# Nanobody mutations against a eukaryotic acylphosphatase

Target acylphosphatase: METHTYHIRGKVQNVMFRQTLIRAALNRGLRGGATNEKPDKHLVSLTLSGQKNKIDEIINFLKSGQSLNSWHAQAQSVNELPNVIPIEQHQVTTDNVDQFHWNPSVQFYLN

Starting nanobody, numbered sequentially along the chain: DVQLVESGGGLVQPGGSLRLSCAASESLSSISAVAWYRQGPGEQRELVAVIFRRGITKYADSVKGRFTISRDNAKNMVYLLMSNLRPEDTAVYYCNRFGSVPWGQGTQVTVSS

All structures and binding outcomes here are computed, and none was checked by experiment.

## The three CDR loops

Trial 1 changed the binder's I to V at position 31 in CDR1 and S to G at position 100 in CDR3. Predicted affinity climbed, and the pair became the running best. V31 grazed target N27 as I31 had. G100 gave up serine's hydrogen bond to target N111, while binder R54 lost contacts with target T94 and D95. These losses did not explain the gain.

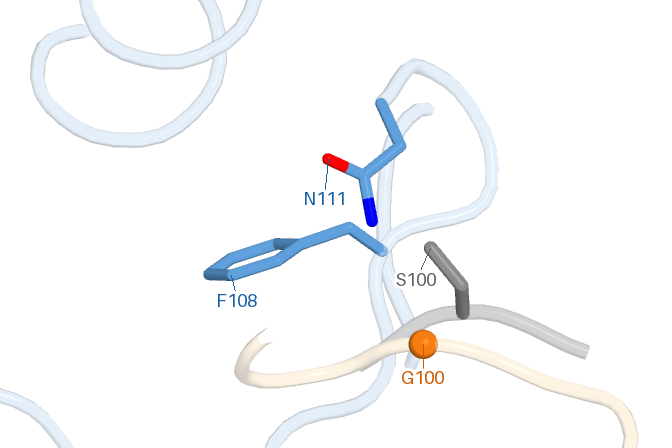
S to G at position 100 near target F108 and N111, with the old side chain gray, the new one orange and target residues blue. Each close-up shows one of several predicted models, with close polar atoms joined by dashes; the description keeps to bonds found in a majority of the models.

Trial 2 built the variant with R to S at position 53 in CDR2. It was the stronger predicted binder and was carried forward. Arginine had only brushed target L26 and D98, and serine still brushed D98. A long, flexible side chain may have cost more to accommodate than it contributed.

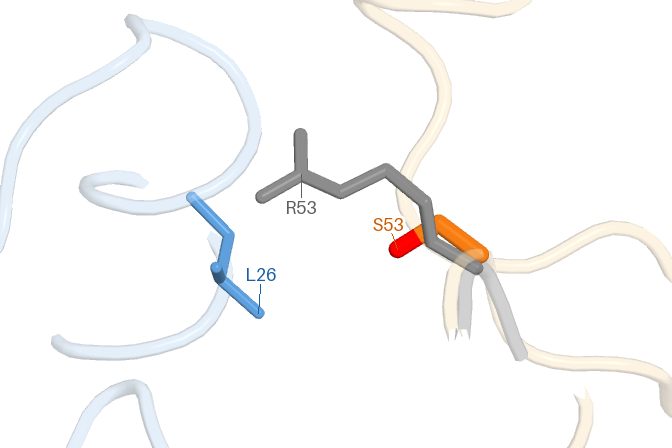
R to S at position 53, with target L26.

Trial 3 compared S to R at position 32 with the running best. Its predicted binding was far worse, with no reliable placement on the target. Serine had hydrogen-bonded to target R23 and N27 and rested against L26. Arginine was probably too large for this spot on the helix.

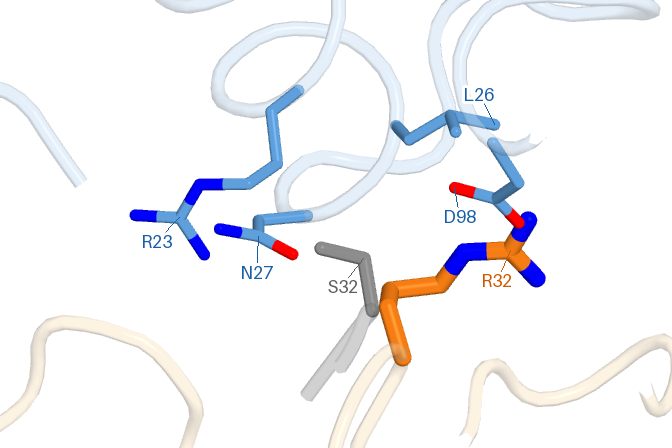
S to R at position 32, with target R23, L26, N27 and D98.

Trial 4 combined R to I at position 54 with R to Q at position 97. Modelled affinity fell steeply, leaving no dependable complex. In the running best, R54 had formed a salt bridge with target D95 and a hydrogen bond to the T94 backbone, which isoleucine's side chain could not provide. R97 had only skimmed target N27 and N111, but either mutation could have been responsible.

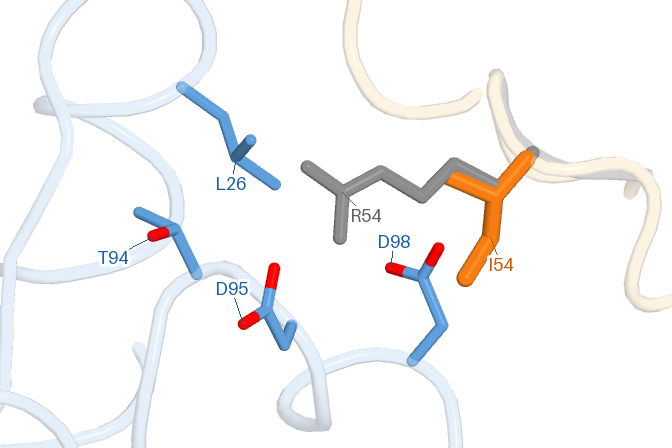
R to I at position 54, laid onto the earlier design's pose, with target L26, T94, D95 and D98.

Trial 5 introduced G to T at position 100, giving a weaker predicted binder. Threonine touched target N111 as lightly as glycine had, but binder V101 lost its packing against target Q107. A branched residue may have restricted the CDR3 backbone.

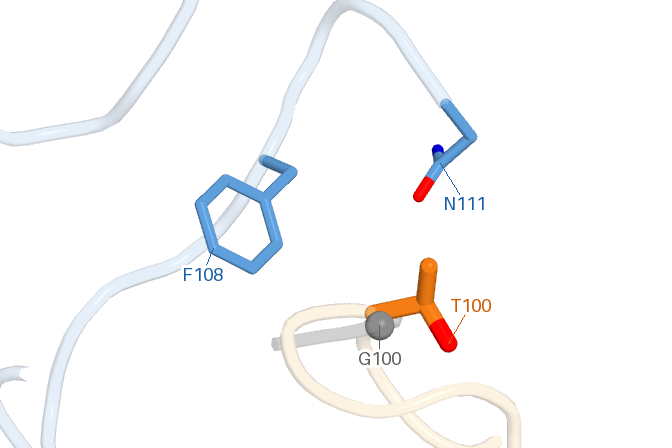
G to T at position 100, with target F108 and N111.

## CDR2 and the flanking loops

Trial 6 paired V to I at position 31 with F to Y at position 52. Computed binding was judged far worse, and the binder's placement became uncertain. V31 had merely grazed target N27, whereas F52 had lain against target D98 and W102. Isoleucine had been tolerated in the starting design, casting suspicion on tyrosine's added hydroxyl.

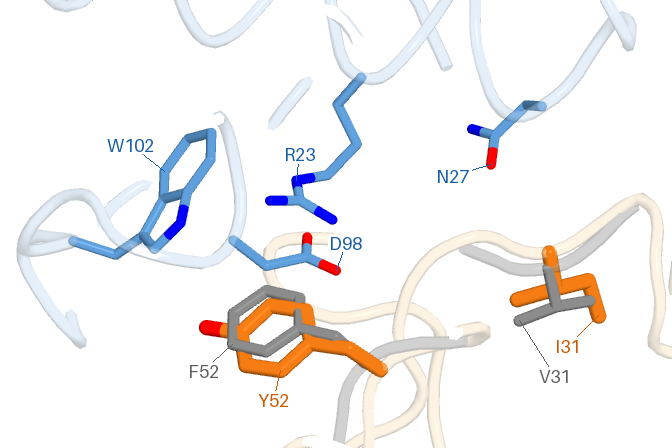
F to Y at position 52 and V to I at position 31, with target R23, N27, D98 and W102.

Trial 7 made F to Y at position 52 alongside G to A at position 99. Predicted affinity dropped sharply, again without a trustworthy complex. G99 had shared a backbone hydrogen bond with target F108, a close approach that a methyl group might obstruct. Tyrosine was common to both trials but was never tested alone.

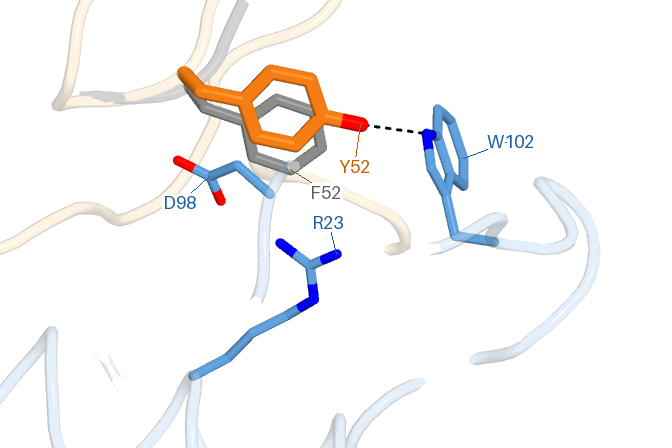
F to Y at position 52, with target R23, D98 and W102.

Trial 8 carried K to D at position 58 and R to L at position 97. The variant was a much weaker binder in the model, with no settled orientation. K58 had donated a hydrogen bond to the backbone of target F100. Aspartate could not, and might also be repelled by target D98. Losing R97, despite its faint contacts, may have contributed too.

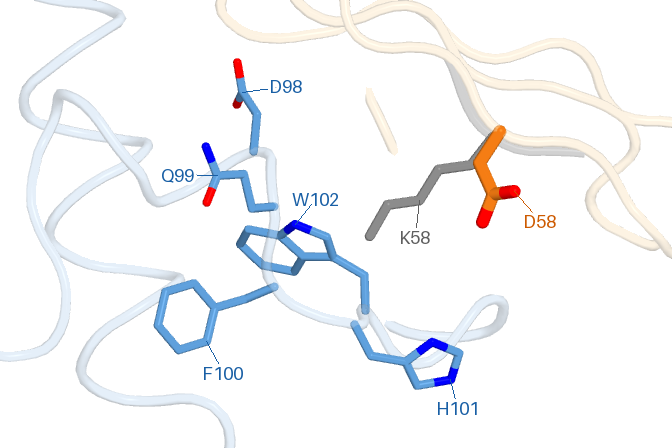
K to D at position 58, laid onto the earlier design's pose, with target D98, Q99, F100, H101 and W102.

Trial 9 tested L to I at position 28 with S to R at position 53. Predicted binding was worse. Neither residue at 28 held a lasting target contact. Where serine had brushed target D98, the restored arginine leaned on target L26 and hydrogen-bonded to its backbone. The added contacts did not account for the decline, though it agreed with trial 2's preference for serine.

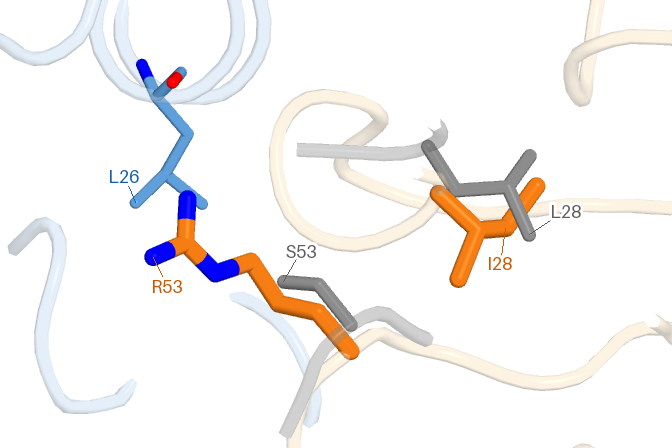
S to R at position 53 and L to I at position 28, with target L26.

## The target helix and the W102 loop

Trial 10 changed S to D at position 32. Computed affinity plunged, and no convincing arrangement emerged. Aspartate might have been expected to pair with target R23, yet it fared as poorly as arginine. With both charges disfavored, the site seemed to need serine's small, neutral hydroxyl for bonding to target R23 and N27.

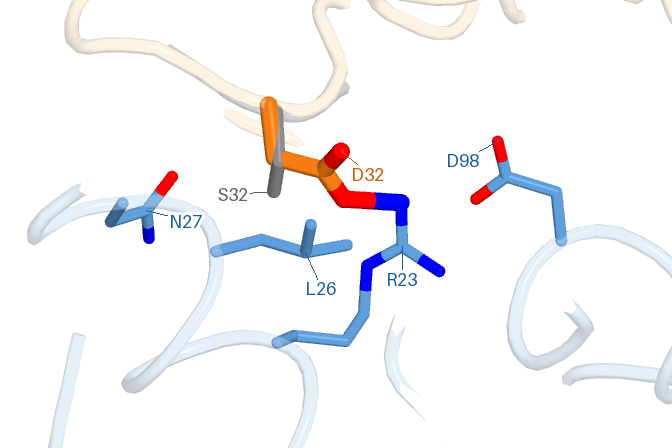
S to D at position 32, with target R23, L26, N27 and D98.

Trial 11 made the variant with F to G at position 98. It was a far weaker predicted binder and could not be placed reliably. The phenyl ring had sat against target W102 and F108, so removing it probably left a hole in an aromatic cluster.

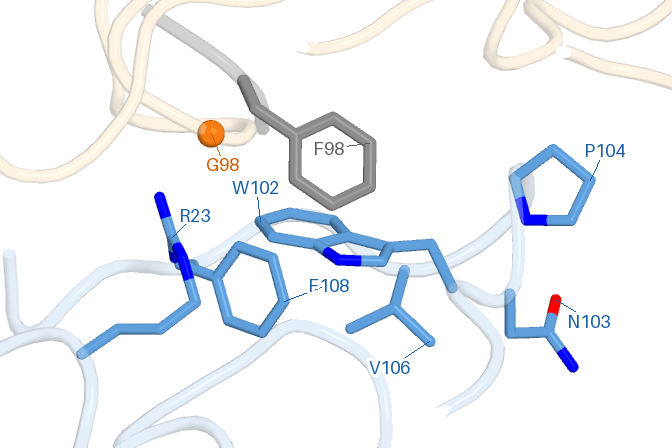
F to G at position 98, with target R23, W102, N103, P104, V106 and F108.

Trial 12 combined S to G at position 30 with F to M at position 98. Modelled binding was judged better, and both joined the running best. Position 30 still only grazed target N27. M98 kept the contact with target W102, lost that with F108 and gained a backbone hydrogen bond to N111. Binder K58 also bonded to the target D98 backbone. Methionine's flexibility may have eased the fit, though the credit could not be divided.

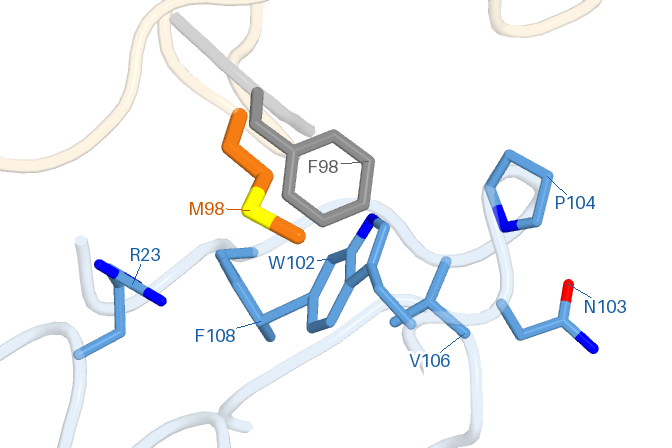
F to M at position 98, with target R23, W102, N103, P104, V106 and F108.

Trial 13 changed A to V at position 35 in CDR1. Predicted affinity rose, and valine was kept. Alanine had made no persistent target contact, but valine reached target W102. Binder framework residue Y37 also came to rest on target P104 and hydrogen-bonded to its backbone. The extra methyl groups probably filled space beside the tryptophan.

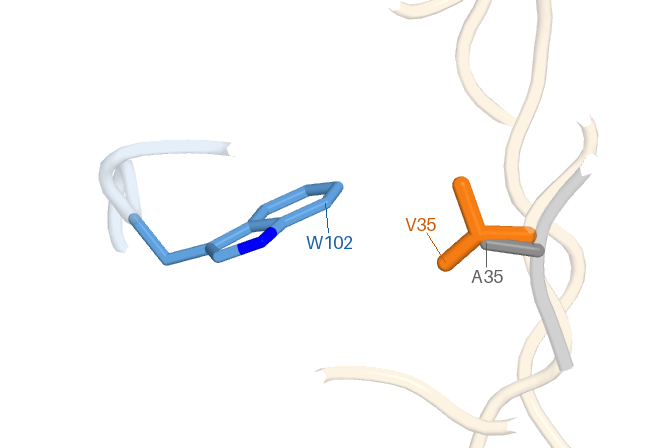
A to V at position 35, with target W102.

Trial 14 built the variant with M to Y at position 98. It was much the weaker binder by prediction. In the running best, M98 had touched both target W102 and F108. Tyrosine kept those contacts and added target V106 and a hydrogen bond to the N103 backbone, but lost the backbone bond to N111. As phenylalanine had been tolerated earlier, the hydroxyl, or crowding in a site now holding binder V35, may have been the problem.

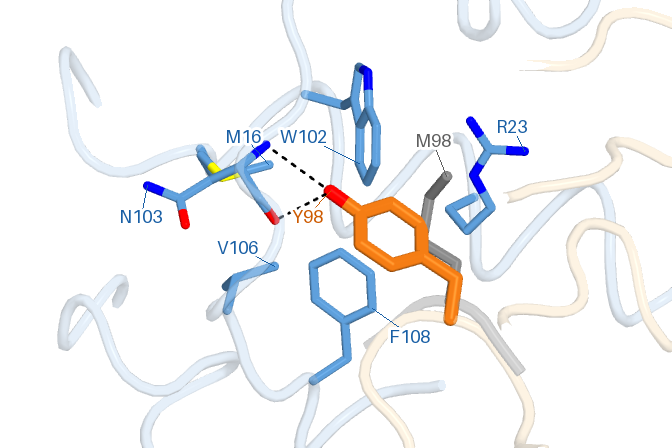
M to Y at position 98, with target M16, R23, W102, N103, V106 and F108.

## Around target R23, N111 and W102

Trial 15 tested A to L at position 33. Predicted binding was far worse, with no credible docking position. Alanine had only just reached target R23, and that light contact may have concealed a space too tight for leucine.

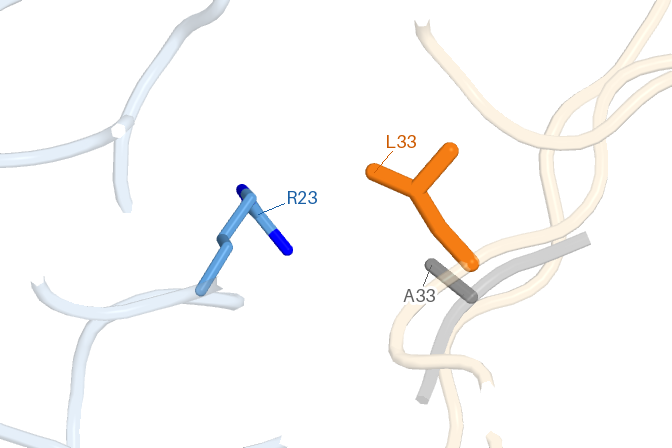
A to L at position 33, with target R23.

Trial 16 changed R to N at position 97, and modelled affinity fell heavily. Arginine had skimmed target N27 and N111, while asparagine reached only N111. Binder Y37 and M98 lost their hydrogen bonds to target P104 and N111, respectively. R97 may therefore have supported the surrounding interface indirectly, which would also fit trials 4 and 8.

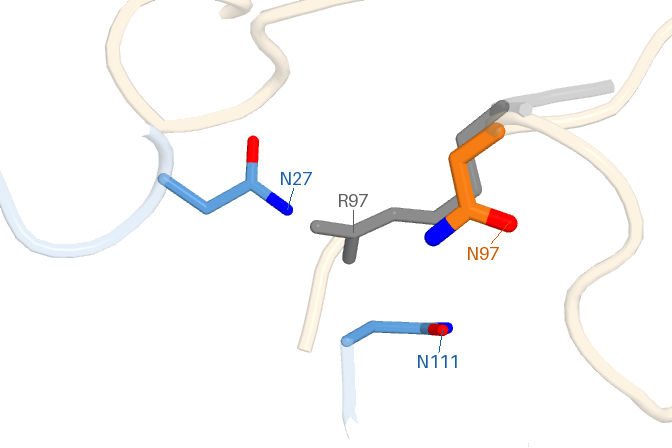
R to N at position 97, with target N27 and N111.

Trial 17 joined A to I at position 33 with K to I at position 58. The variant was a far weaker computed binder whose placement was unresolved. Like leucine, isoleucine at 33 may have crowded target R23. At 58 it removed the amine that had bonded to the target D98 backbone. The two effects could not be separated.

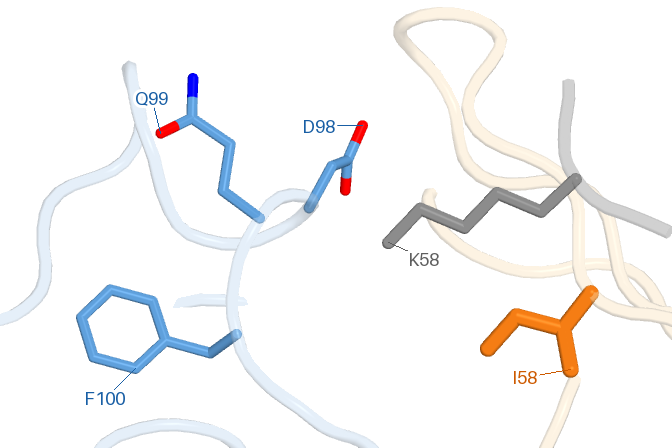
K to I at position 58, with target D98, Q99 and F100.

Trial 18 compared V to F at position 35 with the running best. Predicted binding was far worse, and no well-defined complex formed. Valine had nestled against target W102, which alanine had fallen short of, and phenylalanine probably overfilled the space.

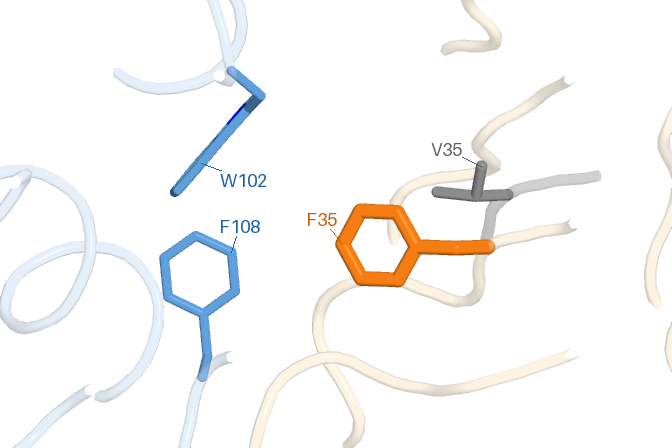
V to F at position 35, with target W102 and F108.

## The interface as a whole

The best design came from trial 13, with far better predicted binding than the start and a confidently modelled interface. It carried S to G at positions 30 and 100, I to V at 31, A to V at 35, R to S at 53 and F to M at 98.

Final nanobody: DVQLVESGGGLVQPGGSLRLSCAASESLSGVSAVVWYRQGPGEQRELVAVIFSRGITKYADSVKGRFTISRDNAKNMVYLLMSNLRPEDTAVYYCNRMGGVPWGQGTQVTVSS

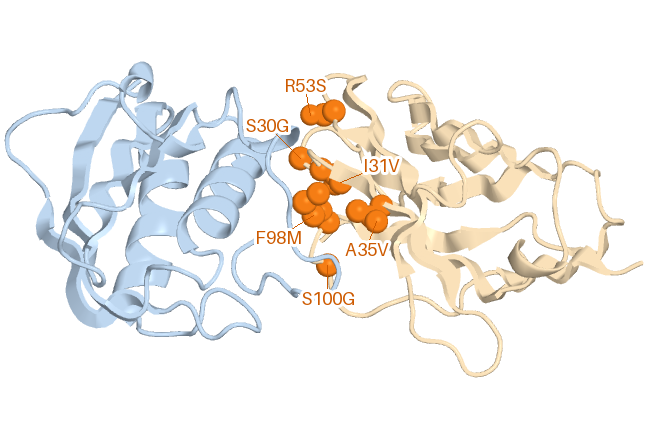
The whole final complex, with the target pale blue, the binder pale orange and side chains that differ from the start as orange spheres.

The predictions favor moderately sized hydrophobic side chains around target W102. Binder V35 and M98 met it together with L47 and V50, while Y37 and L47 covered target P104. Against the target helix bearing R23, L26 and N27, they favor a small, neutral hydrogen-bonding residue at binder position 32 and a small one at 33.

In CDR2, the predictions favor a short residue at 53. They also support keeping F52 against target R23 and D98, and positively charged R54 and K58 beside the acidic D95 and D98, although these three were only changed in pairs with other mutations. In CDR3, they favor R97, glycine at 100 and probably at 99, whose backbone bonded to target F108.

The changes to avoid, by these predictions, are charge at binder position 32, bulk at 33, phenylalanine at 35, shortening R97, glycine or tyrosine at 98, and threonine at 100. Extra contacts alone did not ensure better predicted binding, and residues with only faint contacts were not always safe to replace.